A protein surface made mostly of small and nonpolar side chains offers a binder few charges to pair with, so recognition has to come largely from matching shapes and excluding water. The site examined here, on the inaD-like protein of Laurasiatheria, was such a surface, formed mainly by strands and their adjoining loops. The binder was a nanobody of 118 residues.

Target sequence: MGPRTVEIIREPSDALGISIAGGKGSPLGDIPIFIAMIQASGVAARTQKLKVGDRIVSINGQPLDGLSHADVVNLLKNAYGRIILQVP

Starting nanobody: QVQLQESGGGLVQPGGSLRLSCIASGRTSNVFLIGWFRQVPGKERTFVSGIILANDGTYYVNSVKGRFTISRDRAKNTVYLQMNSLKPEDTAVYYCAAFDAFTQPLYWGQGTQVTVSS

The predicted pose of the binder on its target:
């Protein structure tokens, strides 16, 4: 369970296939950003390096601490090509 | 789809302890997190503690860290909140809540009153 860097390659036609919980404005309040679901058909699942419950601390070097739920959803929605996730 | 039943509230002196229980029933297979929120009259419900069911990861609001411990019994489908070193400011109605990852609303119990008073 040590810290990890997870690389995802996402082409324009690919679905990333993760949903998140947490962040400001979320139903859970201001808890950290966690992976809430991984869709088997998405490119995130194909890495086999992510699990439901993993905390994400950065996306392509962008720290997530202090960001709203909506901000992080938009970061993931708009991320293509080489996507680097930091998972503690 | 998820039903939650809290118990364990009561009246306790400052410095005392209580253990809250939350029994979850119904369709729990997609529940990402079960946790506790609390509400003081006239205020919104605020997060207290939660446990992620996939990995048993636990989270606490800063004001309760070191005093409250969340845990669960998988066989009984029950989540516990052990509340130690209770303070008057912990007085509130405590609600168990479940977050379903597919539907993404919170399911709520009916609440249990915790009163910390001399």
């Amino acid at each position: 369970m040590g810290p990890r860097t997870v690389e995802i390659i996402r082409e324009p036609s690919d679905a990333l296939g993760i949903s998140i919980a947490g962040g400001k404005g979320s139903p859970l309040g201001d808890i950290p950003i966690f992976i809430a679901m991984i869709q088997a058909s998405g490119v995130a699942a194909r890495t086999q390096k992510l699990k439901v419950g993993d905390r994400i601390v950065s996306i392509n070097g962008q720290p997530l601490d202090g960001l709203s739920h909506a901000d992080v959803v938009n970061l993931l929605k708009n991320a293509y090509g080489r996507i680097i996730l930091q998972v503690p | 789809q998820v039903q939650l039943q809290e118990s364990g509230g009561g009246l306790v002196q400052p410095g005392g302890s209580l253990r809250l229980s939350c029994i979850a029933s119904g369709r729990t297979s997609n529940v990402f997190l079960i946790g506790w929120f609390r509400q003081v009259p006239g205020k919104e419900r605020t997060f207290v503690s939660g446990i992620i069911l996939a990995n048993d990861g636990t989270y606490y609001v800063n004001s309760v860290k070191g005093r409250f411990t969340i845990s669960r019994d998988r066989a009984k489908n029950t989540v516990y909140l052990q509340m130690n070193s209770l303070k008057p400011e912990d007085t509130a109605v405590y609600y168990c809540a479940a977050f379903d990852a597919f539907t993404q609303p919170l399911y709520w119990g009916q609440g249990t009153q915790v009163t910390v008073s001399s």

Residues are numbered sequentially along each chain, not by an antibody convention. All structures were computed, and every statement about binding was inferred from them without measurement. Each variant was built on, and compared with, the best design up to that point, termed the reference.

With F99I, in CDR3, predicted binding came out about equal to that of the starting design, which remained the reference. Phe99 had lain against target Ala21 and Leu28. The smaller isoleucine reached only Leu28, which framework Phe47 now also touched, suggesting that an aromatic ring was dispensable here.

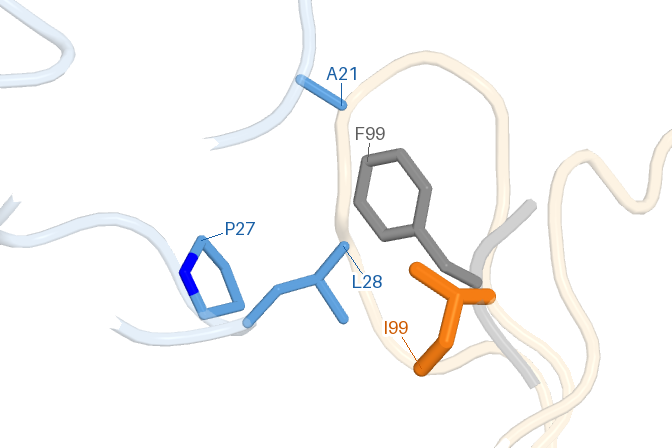
F99I beside target Ala21, Pro27 and Leu28, with the old side chain in gray, the new one in orange and target residues in blue. The close-ups each come from a single predicted structure, whose polar contacts are dashed; the text counts only contacts that most of the models share.

When P105Y was put into CDR3, predicted affinity rose sharply, and this variant became the reference. Neither the proline nor the tyrosine made steady contact with the target, but binder Asn30 and Ala101 both gained contact with target Met37. The benefit was presumably indirect: removing proline's backbone constraint may have let the loop settle differently.

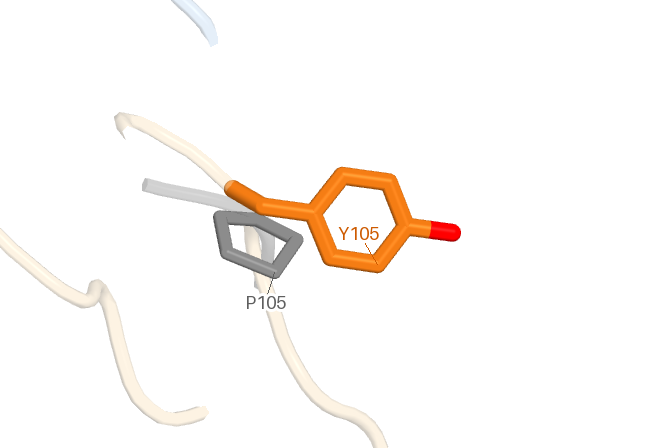
P105Y, with no target residue close enough to be drawn.

In terms of predicted binding, I52N in CDR2 was a long step backward. Ile52 had rested on target Phe34, whereas the asparagine variant could not be placed reliably on the target. A polar amide is probably a poor substitute for hydrocarbon against that ring, since burying it sacrifices hydrogen bonds to water.

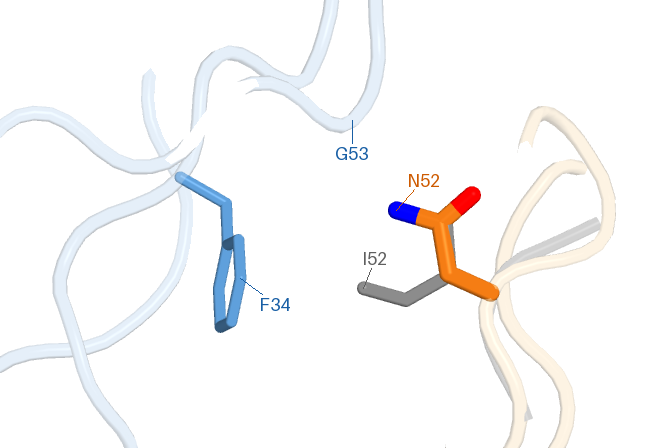
I52N, laid onto the earlier design's pose, with target Phe34 and Gly53.

Modelled binding after F99V was much weaker. In this reference Phe99 spanned target Ala21, Pro27 and Leu28, while valine only grazed Leu28. Binder Gln104 gained contact with target Ala21, but Asn30 lost target Met37 and Ala101 lost target Ala36. Valine seemed too short for a space that isoleucine had filled adequately in the starting design.

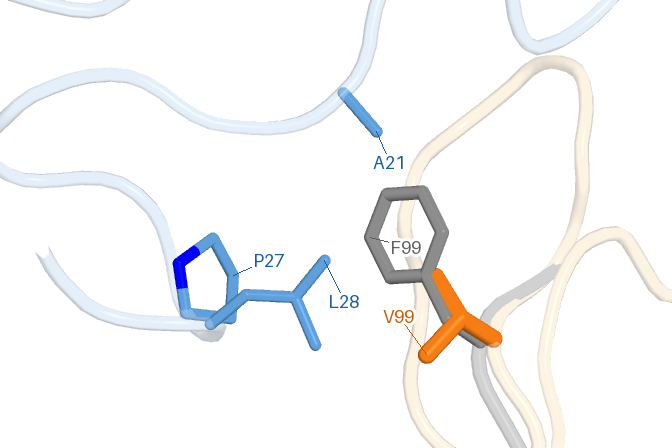
F99V with target Ala21, Pro27 and Leu28.

With A54R, in CDR2, computed binding came out weaker than for the reference. Both alanine and arginine touched target Val52, so the contacts did not explain the loss. The long, charged side chain found no additional partner to offset any cost of accommodating it.

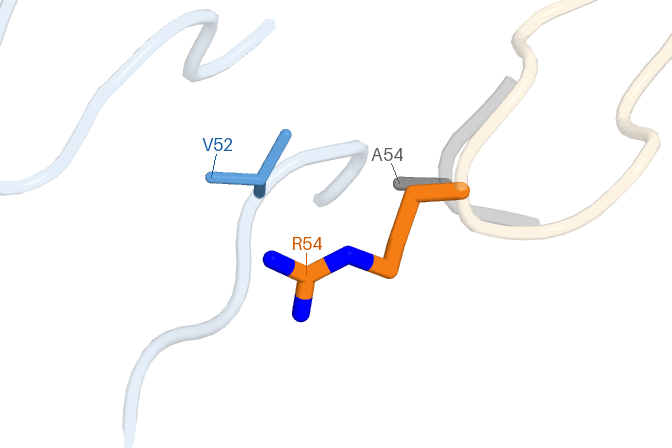
A54R with target Val52.

When A54G and Q104G were introduced together, predicted affinity fell steeply. Gly54 gave up the contact with target Val52. Gln104 had formed a hydrogen bond to the backbone of target Ile20, whereas Gly104 merely brushed target Pro27; binder Asn30 also left target Met37. Lost contacts and greater loop flexibility were both plausible causes, and the two changes could not be separated.

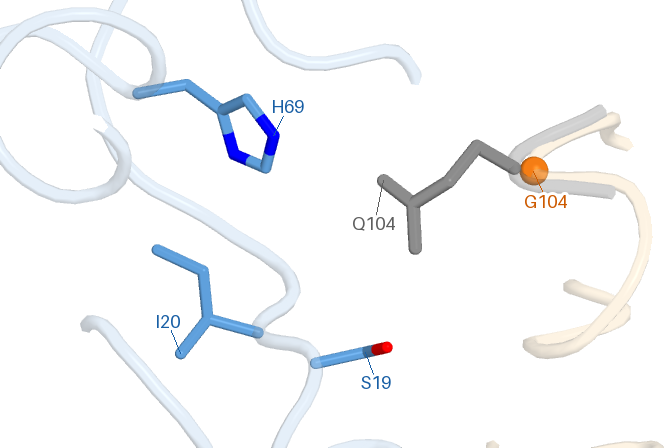
Q104G with target Ser19, Ile20 and His69.

The pairing of Y59K and A101D was a major setback for predicted binding. Tyr59, in CDR2, had covered target Pro32 and Phe34, and Ala101 had sat against target Ala36 and Met37. The variant yielded no dependable binding geometry. Each change brought a charge to a nonpolar patch, and either could have been responsible.

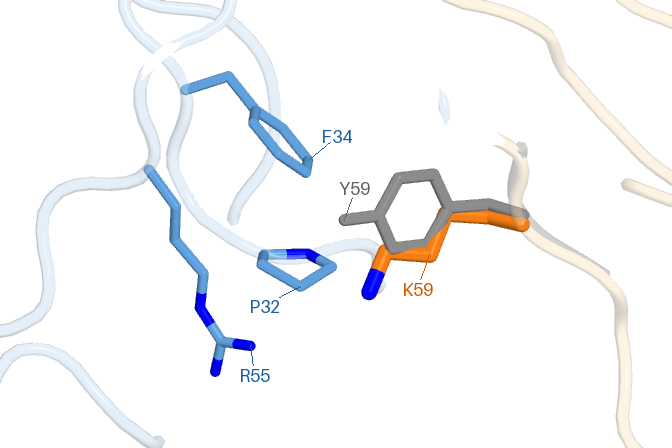
Y59K, laid onto the earlier design's pose, with target Pro32, Phe34 and Arg55.

Binding after F99I and A101I was predicted to be far weaker. No credible arrangement replaced the one in which Phe99 met target Ala21, Pro27 and Leu28, and Ala101 met target Ala36 and Met37. Because F99I alone had been tolerated, crowding by the branched Ile101 was the likelier cause, although that earlier comparison predated P105Y.

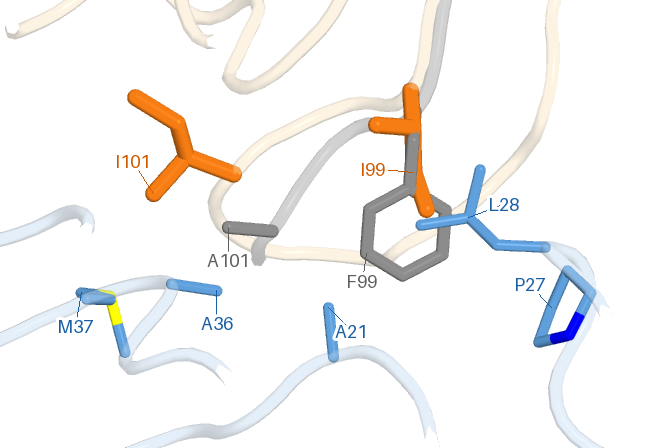
F99I and A101I with target Ala21, Pro27, Leu28, Ala36 and Met37.

With L33P, in CDR1, modelled binding came out far weaker than for the reference. Leu33 had made a nonpolar contact with target Leu28, and the proline variant had no well-defined position on the target. Proline has less reach and lacks a backbone NH, so it may have both removed that contact and distorted the neighbouring chain.

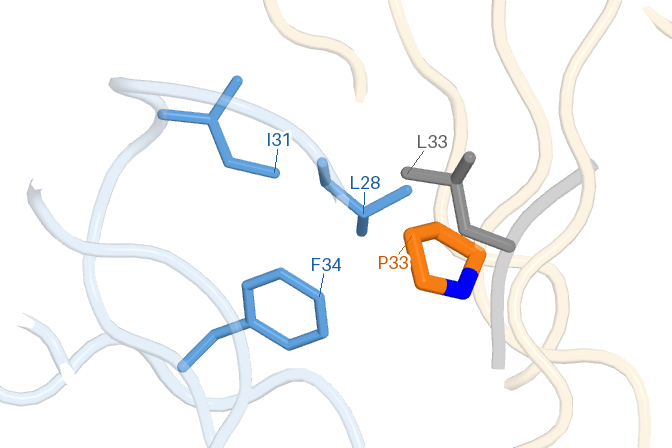
L33P with target Leu28, Ile31 and Phe34.

When F32V and L33K were put into the binder, predicted affinity dropped heavily. Phe32 had nestled among target Ala21, Phe34, Ala36 and Val52, and Leu33 had adjoined target Leu28; the variant's placement was uncertain. Valine would probably leave much of the ring's space empty, and lysine would bring charge to a greasy surface, but their shares in the loss were unresolved.

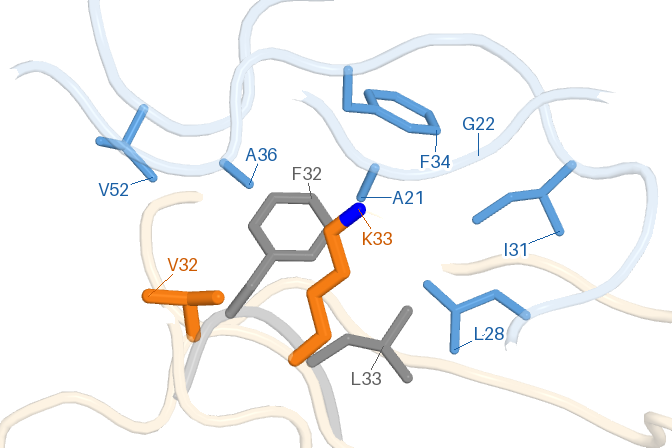
F32V and L33K, laid onto the earlier design's pose, with target residues including Ala21, Leu28, Phe34, Ala36 and Val52.

In terms of computed binding, F99Y with F102Y was neither a gain nor a loss, and the reference was retained. Tyr99 kept target Pro27 and Leu28 but lost Ala21, and Tyr102 lay on target Met37 as Phe102 had, although binder Asn30 no longer did. Both positions apparently had room for a hydroxyl, with no evident joint benefit.

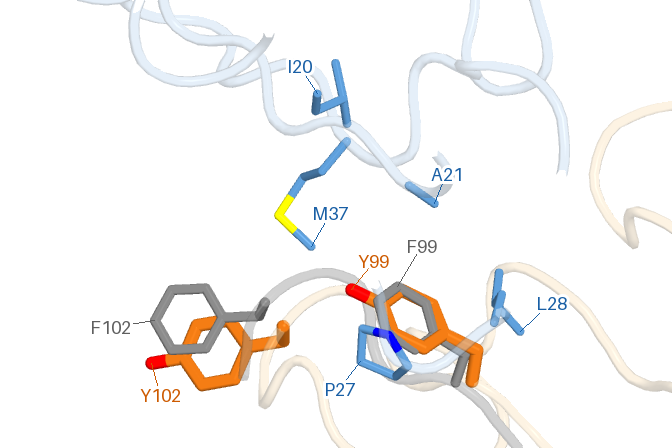
F99Y and F102Y with target Ile20, Ala21, Pro27, Leu28 and Met37.

Predicted binding after F32Y and L106F was much weaker. Phe32 had occupied the hollow of target Ala21, Phe34, Ala36 and Val52, and Leu106 had touched target Pro27, but the variant could not be docked with confidence. A buried hydroxyl at position 32 or excess bulk at position 106 might each account for this.

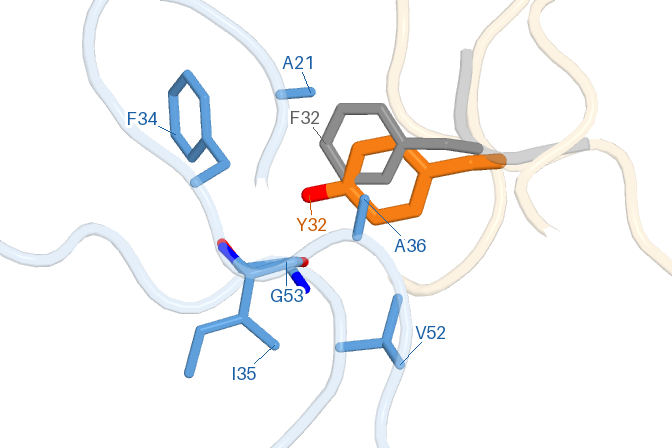
F32Y, laid onto the earlier design's pose, with target residues including Ala21, Phe34, Ala36 and Val52.

With F99L and D100E, predicted binding came out stronger, and both changes entered the reference. Leu99 kept target Pro27 and Leu28 while giving up Ala21, which binder Gln104 picked up. Binder Phe47 gained target Leu28 and Ile52 gained target Gly53, whereas Asn30 lost target Met37. Neither acid at position 100 engaged the target steadily. Leucine may have allowed its neighbours to fit more closely, though an indirect contribution from glutamate could not be excluded.

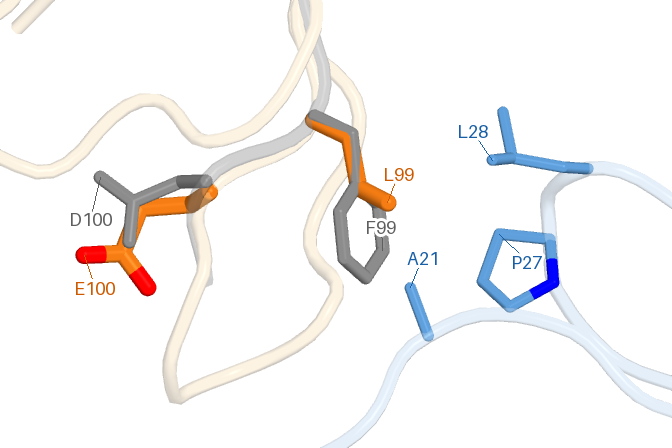
F99L and D100E with target Ala21, Pro27 and Leu28.

When Y59M and A101G were introduced, modelled affinity rose, and both were carried forward. Tyr59, by then lying on target Ile31 and Pro32, gave way to a methionine on Ile31 and Phe34. Gly101 only skimmed target Ser19, Ala36 and Met37, the last two of which alanine had contacted firmly. Binder Asn30 regained target Met37, while Ile52 lost target Gly53 and Gln104 lost target Pro27. Flexible methionine may have suited the nonpolar patch, or glycine may have eased a tight approach; neither was tested alone.

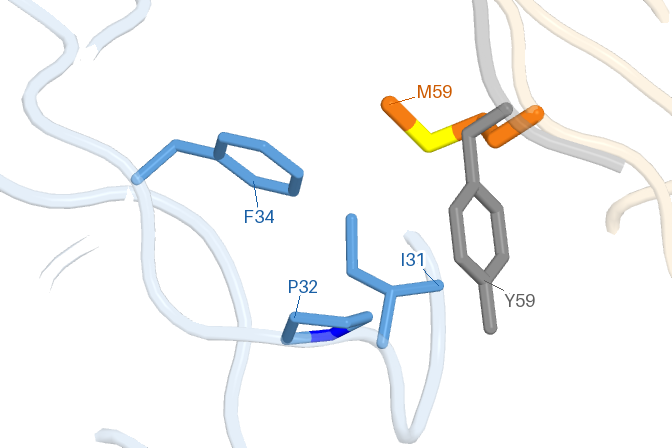
Y59M with target Ile31, Pro32 and Phe34.

For predicted binding, I52T with L106M was a large step backward. Ile52 had contacted target Phe34 and Leu106 target Pro27, and no trustworthy complex emerged for the variant. The shorter, polar threonine recalled the loss with I52N, although methionine at position 106 may also have contributed.

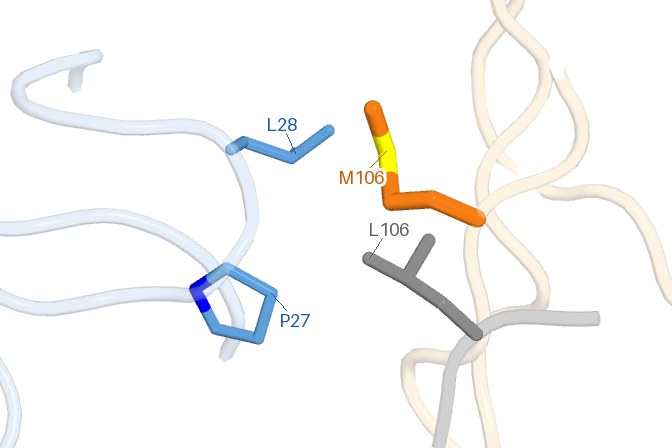
L106M with target Pro27 and Leu28.

Computed binding after I52M and Q104Y was far weaker. Met52 still touched target Phe34, and Tyr104 preserved the hydrogen bond to the target Ile20 backbone and the contact with His69, exchanging Ala21 for Val73. Elsewhere, binder Phe32 shifted from target Val52 to Met37, Phe37 shifted from target Leu28 to Pro27, Met59 gained target Leu28, and Asn30 lost target Met37. This rearrangement suggested a less favorable seating of the nanobody, which could not be assigned to either change.

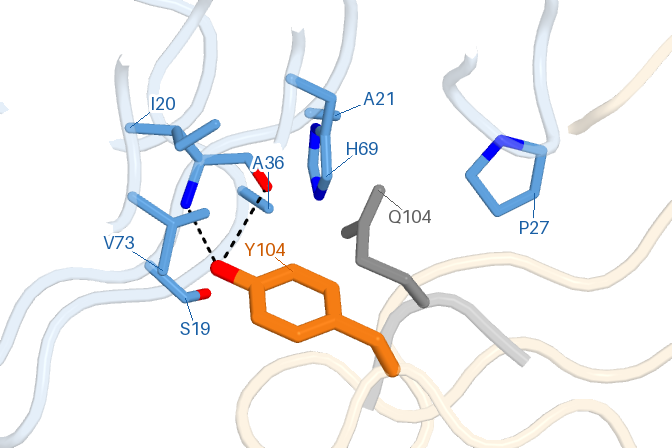
Q104Y with target residues including Ile20, Ala21, His69 and Val73.

The best design overall thus combined P105Y, F99L, D100E, Y59M and A101G. It was predicted to bind far better than the starting nanobody, and its interface was modelled with confidence.

Final nanobody: QVQLQESGGGLVQPGGSLRLSCIASGRTSNVFLIGWFRQVPGKERTFVSGIILANDGTMYVNSVKGRFTISRDRAKNTVYLQMNSLKPEDTAVYYCAALEGFTQYLYWGQGTQVTVSS

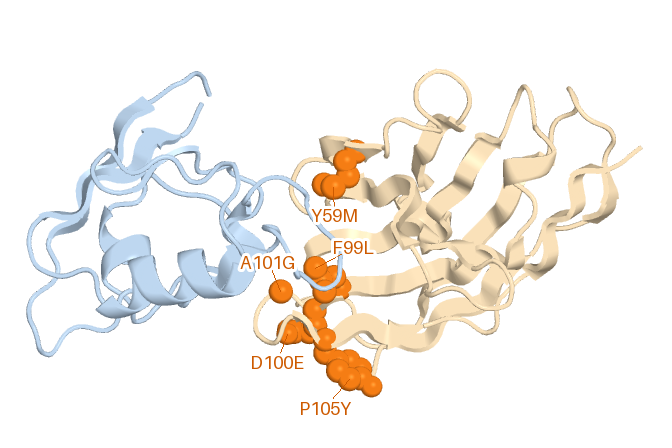
The final complex, with the target in pale blue, the binder in pale orange and side chains that differ from the start as orange spheres.

The predictions favored a closely fitted nonpolar interface. Binder Phe32 filled the hollow of target Ala21, Phe34, Ala36 and Val52, while binder Ile52 and Met59 covered target Phe34. Binder Leu33, Phe37, Phe47, Leu99 and Leu106 gathered around target Pro27 and Leu28, with position 99 accepting several hydrophobic side chains larger than valine. Binder Asn30 and an aromatic residue at 102 met target Met37, and binder Asn55 and Gln104 supplied hydrogen bonds to the target backbone at Gly53 and Ile20. The models also favored alanine at binder position 54, glycine or alanine at 101, and tyrosine over proline at 105, away from the contact surface. They disfavored proline at 33, polar residues at 52 and charges against the nonpolar patches. Variants that altered Phe32, Gln104 or Leu106, or enlarged position 101, were likewise predicted to bind much worse, although those cautions rested only on paired changes.